Scientist: The target is a VRR-NUC domain-containing protein from Deinococcus.

Target sequence: MDLTEAETEAQISDILIRHGWYPVKTDAALVIRGRGRVPRSHIPQGFPDMTYLLALSGTPLCLAALVETKTVTGKLSDAQTAKHAELRDLYGIRTHVLREPAQALALVGEGRRVVGLLRDRQQGRGP

Starting minibinder: MSNLSLRLRSKASGETFNLRLIFVIDGFAFFYLKDEDKNSFTLVFPLDDDEDYLDEEVVEEIKEALSEFFIIEEE

Predicted complex (target, then binder):
């Protein structure tokens, strides 16, 4: 059974939330903040729809994973393809295109590895 | 203002990283952090309101947060 894009995104988010990540929708959409309308900060066309944040505990800093969710057969739009290439080639920012919920586990693993590199003062057991 | 760049030494491992501000989007300052083995990570620092750049006070807040994990070598 093939999931819709929305169903896949929801299951990816559920996996990541269960492992401590916070989902932020970073699409180019108007966001209402508080009681008045406040335009969302300029988010470029083609930017990945979701940014998942893993806090580095004790600080406001977060590890970020930029994720575009597609169906199994879905394709990036021309705008998405161009923006992902710009992020990678000009800025060194990796983006992720996920098509199956289980792929979120790779991000979980990456996050645990990075946190371990930054905070584990007993990295190598067996000096 | 968009040229924040820092050399960092990990407190945990002693490894050197380079951190560079890339851009500010939707109240988040995005950085890449790159080690000497060419591994890179995207870090984010949330900003107050819809700020599009970093002032000196915010830069000091970012440095304070980084100092939890790194020794900062000024650049």

Colleague: All structures and outcomes here are computational predictions, not experimental measurements.

Scientist: What happens with T42W+D49E+F69M in the binder?

Colleague: Binder Thr42, on strand 4, touches target Ala64 and shares a backbone hydrogen bond with it. Loop residue Asp49 has no steady partner, while helical Phe69 meets target Leu56, Thr59 and Leu118. This mutant ranks far lower than the start. No reliable binding arrangement emerges, and any of the replacements could be responsible.

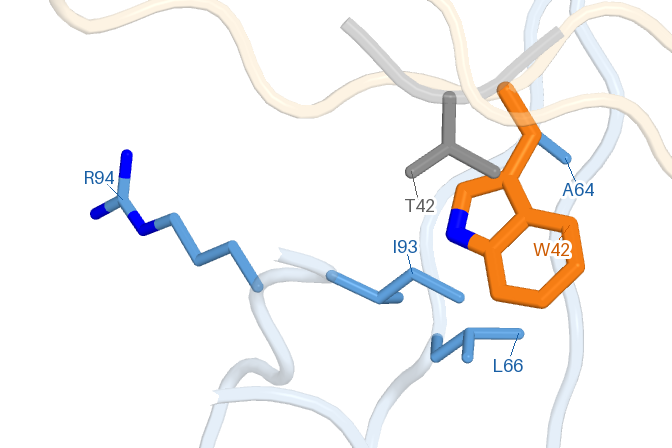
T42W is shown near target Ala64, Leu66 and Ile93, with the old side chain gray, the new one orange and target residues blue. Throughout, dashed lines are the polar contacts of just the one model drawn; some don't hold up in repeat predictions, and the text doesn't count them.

Scientist: And T42Y alone, at that position facing target Ala64?

Colleague: It also ranks far lower, with no dependable placement. An aromatic ring probably cannot fit where the two backbones pair, which could explain the tryptophan mutant too.

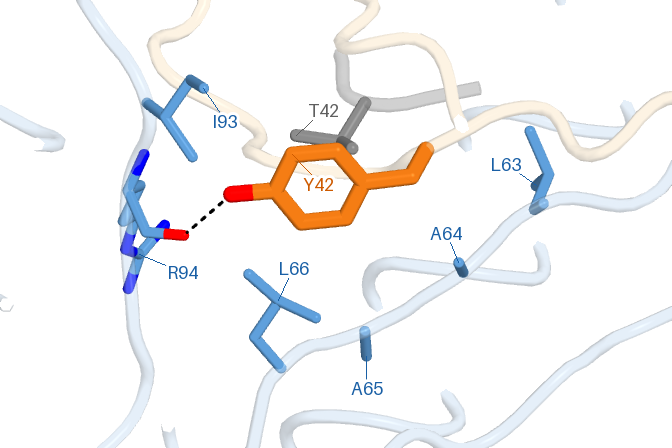
T42Y is shown with target Leu63, Ala64, Leu66 and Ile93.

Scientist: What about D26E+F45I+E68Y?

Colleague: Binder Asp26, in a loop, forms salt bridges with target Arg33 and Arg40 and touches target Ile43. Phe45 on strand 4 rests against target Pro60 and Leu61, and helical Glu68 against target Thr59. The ranking falls steeply. The binder shifts: Glu26 has no steady partner, Ile45 keeps only target Leu61, and Tyr68 adds target Pro60. Keeping the loop's charge does not preserve its salt bridges here, though no replacement is isolated.

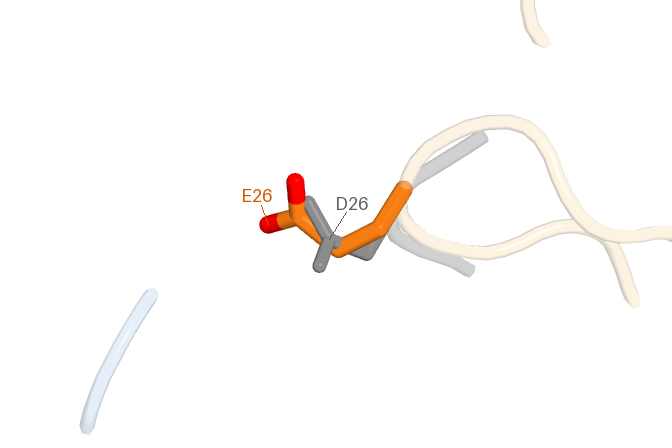
D26E is shown with the old binder laid onto the new pose.

Scientist: How does A65P+E68I fare?

Colleague: In the binder's helix, Ala65 touches target Leu61 and Glu68 touches target Thr59. The pair ranks much lower. Pro65 reaches target Thr59, Pro60 and Leu61, while Ile68 only grazes that threonine. Proline lacks a backbone amide hydrogen, so helix strain may outweigh the added contacts.

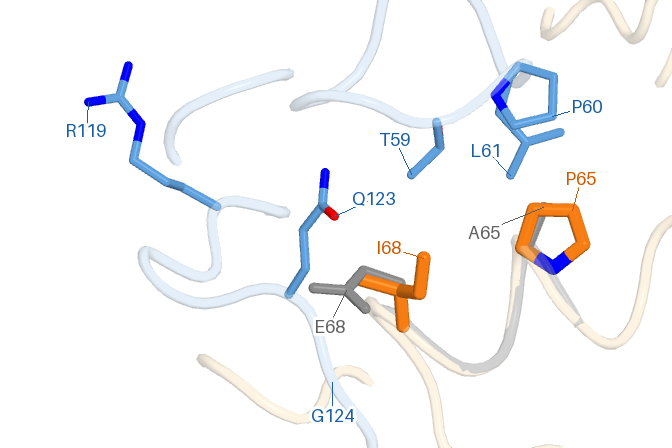
A65P+E68I is shown with target Thr59, Pro60 and Leu61.

Scientist: And D49E by itself, in the binder loop with no steady partner?

Colleague: The ranking is essentially unchanged. Glu49 finds no lasting contact either, so it probably does little harm in the first mutant. The start remains the current lead.

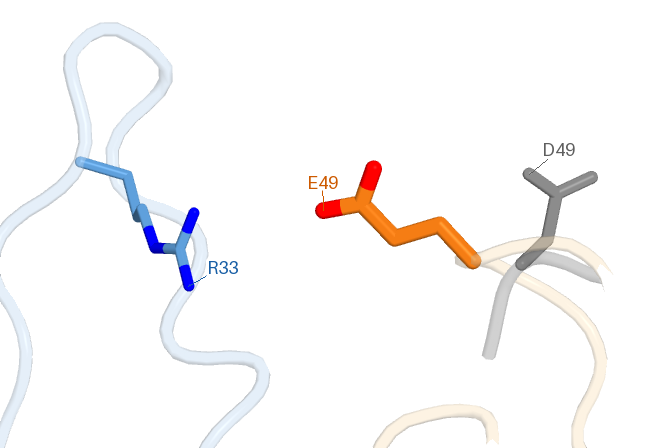
D49E is shown with target Arg33.

Scientist: What does F45E do to the ring's site against target Pro60 and Leu61?

Colleague: That mutant ranks lower. Glu45 keeps only target Pro60, and the binder shifts, separating its Pro46, Glu68 and Phe69 from target Pro60, Thr59 and Leu56, respectively. A charge seems poorly suited to this nonpolar patch.

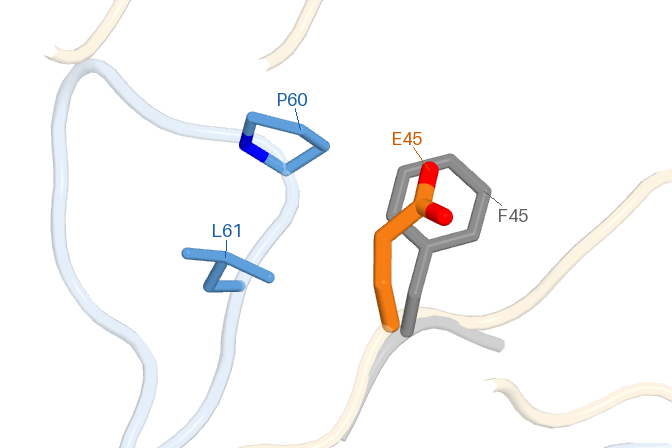
F45E is shown with target Pro60 and Leu61.

Scientist: What about F30L?

Colleague: Binder Phe30, on strand 3, only brushes target Phe47 and Leu66. The mutant comes out far lower. Leu30 makes no steady contact, and despite gains elsewhere, binder Phe23 loses target Ile93, and binder Ile25 loses target Pro44 and Phe47. The ring may support its hydrophobic neighbours.

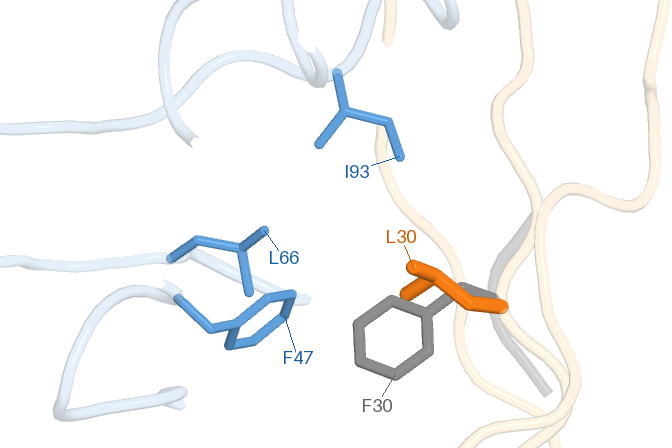
F30L is shown with target Phe47, Leu66 and Ile93.

Scientist: And F23V+L43A+A65I?

Colleague: Binder Phe23, on strand 2, nestles among target Phe47, Leu87, Tyr91 and Ile93. Leu43 on strand 4 meets target Leu63, and Ala65 meets target Leu61. This ranks far lower, without a credible complex. Shrinking Phe23 could leave a hydrophobic gap, though isoleucine might also crowd the helix contact.

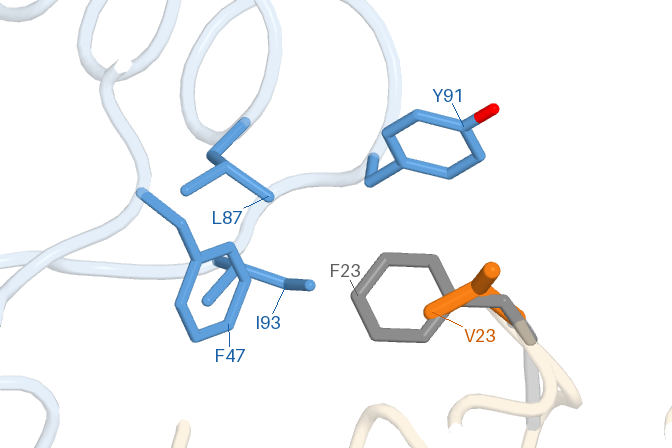
F23V is shown with target Phe47, Leu87, Tyr91 and Ile93.

Scientist: What if F69A removes the ring touching target Leu56, Thr59 and Leu118?

Colleague: The design ranks lower. In a shifted pose, Ala69 merely skims target Gln122, and binder Pro46 and Glu68 lose contacts. The ring probably helps seat the helix.

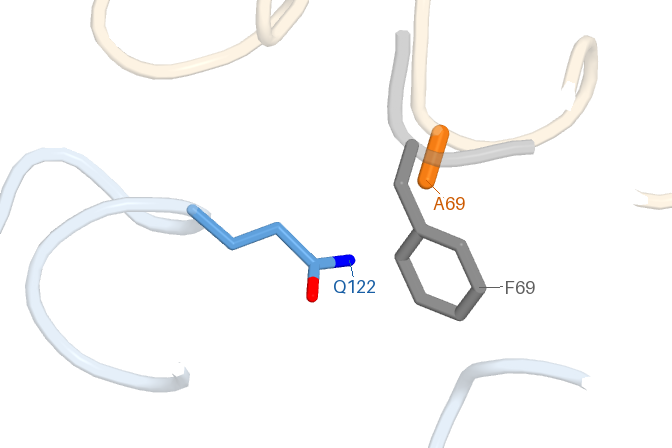
F69A is shown with target Gln122, the old binder laid onto the new pose.

Scientist: How about A65W+F69W, where the binder's helix meets target Leu56, Thr59, Leu61 and Leu118?

Colleague: It lands far lower, and no trustworthy pose results. Two tryptophans may be too bulky here, but their effects cannot be separated.

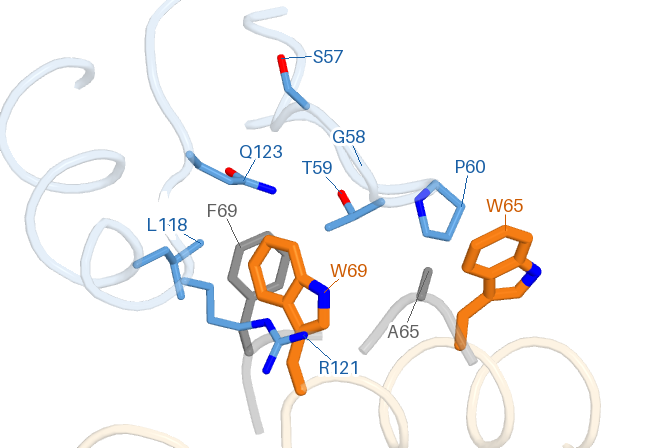
A65W+F69W is shown with target Thr59, Pro60 and Leu118.

Scientist: What comes of I25P+D26H+F69E?

Colleague: Binder Ile25, on strand 2, lies against target Ile43, Pro44 and Phe47. Asp26 pairs with the target arginines, and Phe69 meets target Leu56, Thr59 and Leu118. The combination ranks lower. As the binder moves, Pro25 keeps only target Ile43, His26 has no steady partner, and Glu69 meets target Gly58. New hydrogen bonds from binder Ser10 and Ser13 apparently cannot offset the lost salt bridges and hydrophobic contacts.

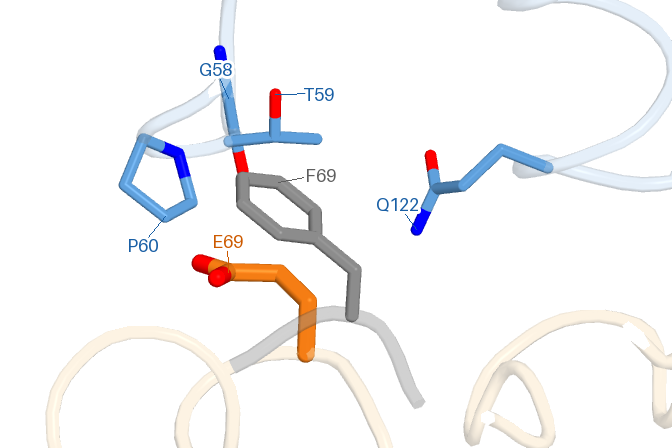
F69E is shown with target Gly58, Thr59 and Pro60, the old binder laid onto the new pose.

Scientist: And F23E+D26G, replacing the ring beside target Phe47 and Tyr91 and the salt-bridging aspartate?

Colleague: It ranks lower, so the start is still the current lead. Glu23 holds no steady contact, and Gly26 just grazes target Ser41. Glutamate is probably a poor match for that hydrophobic cluster, and the missing salt bridges may contribute.

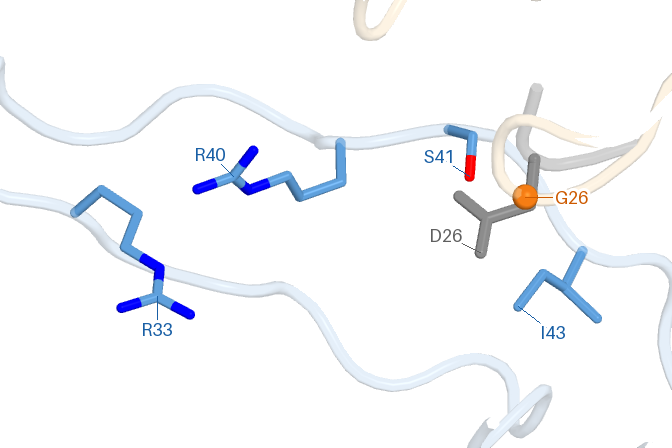
D26G is shown with target Arg33, Arg40, Ser41 and Ile43.

Scientist: What about L21F+I25V+F45Y?

Colleague: Binder Leu21, on strand 2, has no steady partner. Ile25 meets target Ile43, Pro44 and Phe47, and Phe45 meets target Pro60 and Leu61. This mutant ranks higher and becomes the current lead. Val25 and Tyr45 keep those partners, Phe21 still has none, and binder Phe30 settles against target Leu66. The sheet may fit more snugly, but the contacts do not reveal which replacement helps.

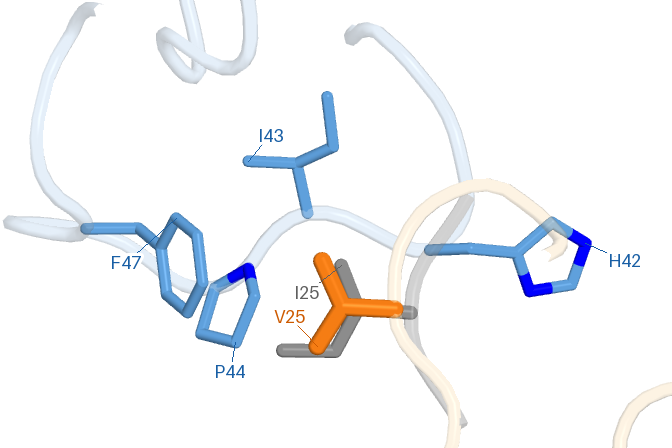
I25V is shown with target Ile43, Pro44 and Phe47.

Scientist: Building on that, what does A65G do?

Colleague: In the current lead, binder Ala65 touches target Thr59 and Leu61. Glycine ranks higher and is carried forward. It only brushes target Gly58, Thr59 and Pro60. Some nearby contacts disappear, but binder Phe17, Phe31 and Phe41 gain target Leu117, Leu61 and Glu110, respectively. Removing the methyl group may let the binder settle differently against this loop.

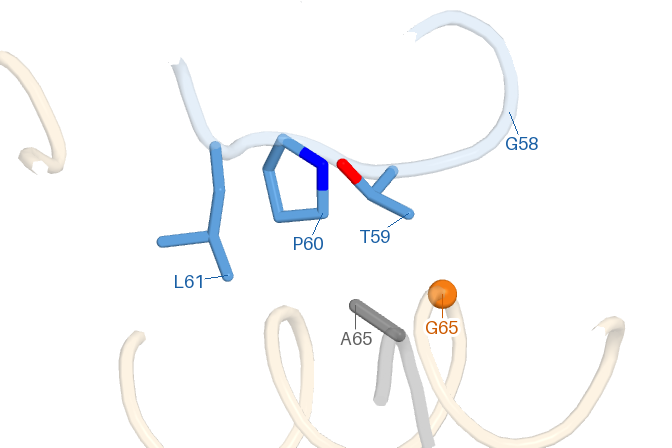
A65G is shown with target Gly58, Thr59, Pro60 and Leu61.

Scientist: And F41V+P46T+I62Y?

Colleague: On binder strand 4, Phe41 contacts target Glu110, Arg113 and Val114, and Pro46 skims target Pro60. Helical Ile62 meets target Leu61. The mutant ranks far below the current lead and is dropped. With no reliable complex, the cause is uncertain; losing the Phe41 ring or crowding target Leu61 could each matter.

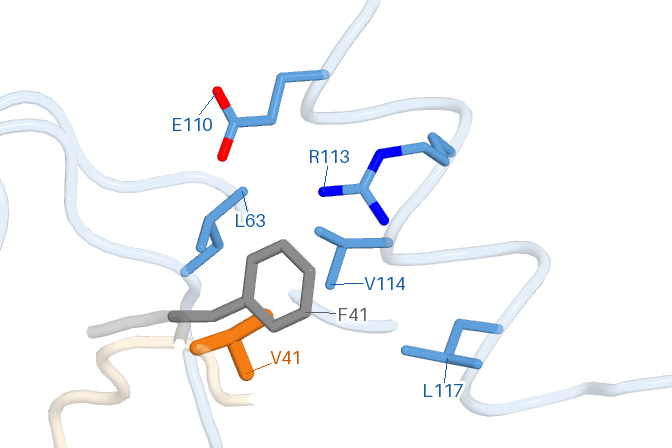
F41V is shown with target Glu110, Arg113 and Val114.

Scientist: How does Y32K compare?

Colleague: Binder Tyr32, on strand 3, lightly touches target Tyr91. Lysine ranks about level and is not kept. It lies against target Gly92, perhaps trading one minor contact for another.

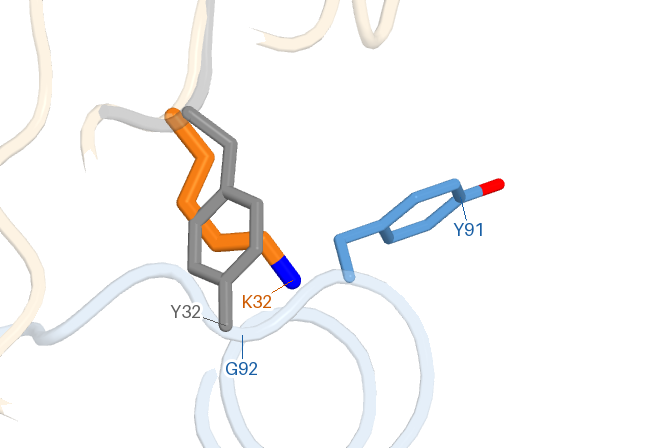
Y32K is shown with target Tyr91 and Gly92.

Scientist: What about E15R+L43A?

Colleague: Binder Glu15, on strand 2, has no steady partner, while Leu43 now touches target Leu56 and Leu63. The pair ranks higher, making it the current lead. Arg15 lies along target Leu117 and Gln122, and Ala43 meets target Leu61. A few contacts are lost, but binder Ser10 and Ser13 gain hydrogen bonds to the backbones of target Leu118 and Leu117. Closer engagement of that target helix may explain the gain, though neither replacement can be credited alone. L43A is evidently tolerated in this setting.

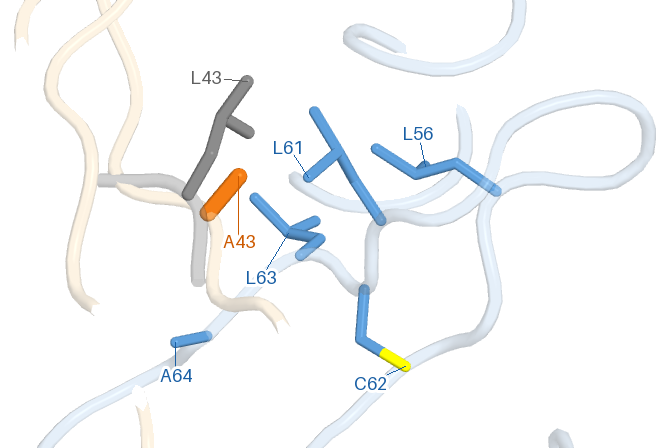
L43A is shown with target Leu56, Leu61 and Leu63.

Scientist: Which design is best overall?

Colleague: The one carrying E15R+L21F+I25V+L43A+F45Y+A65G. It ranks far higher than the start, with a confidently predicted interface.

Final sequence: MSNLSLRLRSKASGRTFNLRFIFVVDGFAFFYLKDEDKNSFTAVYPLDDDEDYLDEEVVEEIKEGLSEFFIIEEE

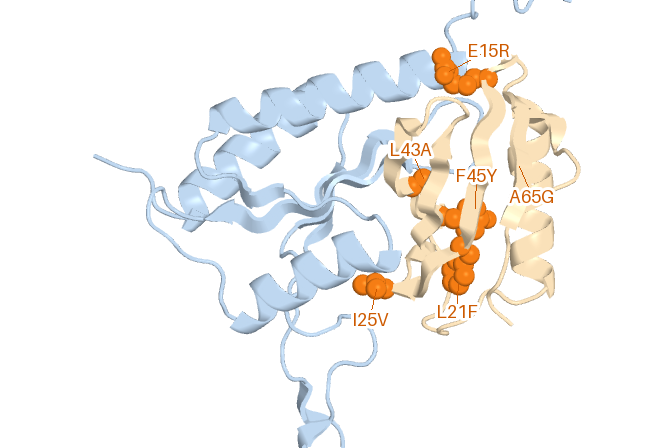
The final complex is shown with the target pale blue, the binder pale orange and side chains that differ from the start as orange spheres.

Scientist: What does this target want from a binder?

Colleague: The predictions favor a paired strand, with binder Thr42 and Val44 hydrogen-bonded through their backbones to target Ala64 and Cys62, flanked by hydrophobic side chains. Binder Ile22 and Phe23 cover target Tyr91 and Ile93, valine or isoleucine at 25 meets target Ile43, Pro44 and Phe47, and Phe41 meets target Val114. Single replacements support keeping rings at binder positions 30, 45 and 69.

They also favor glycine at binder position 65, and Arg15 together with Ala43, with binder serines bonding to the target backbone around Leu118. Asp26 is retained, although its salt bridges are absent from the final model.

For predicted binding, avoid an aromatic at binder position 42, glutamate at 45, and trimming Phe30 or Phe69. Proline or bulk at 65 and a small or charged residue at 23 also look unfavorable, but that evidence comes only from combined replacements.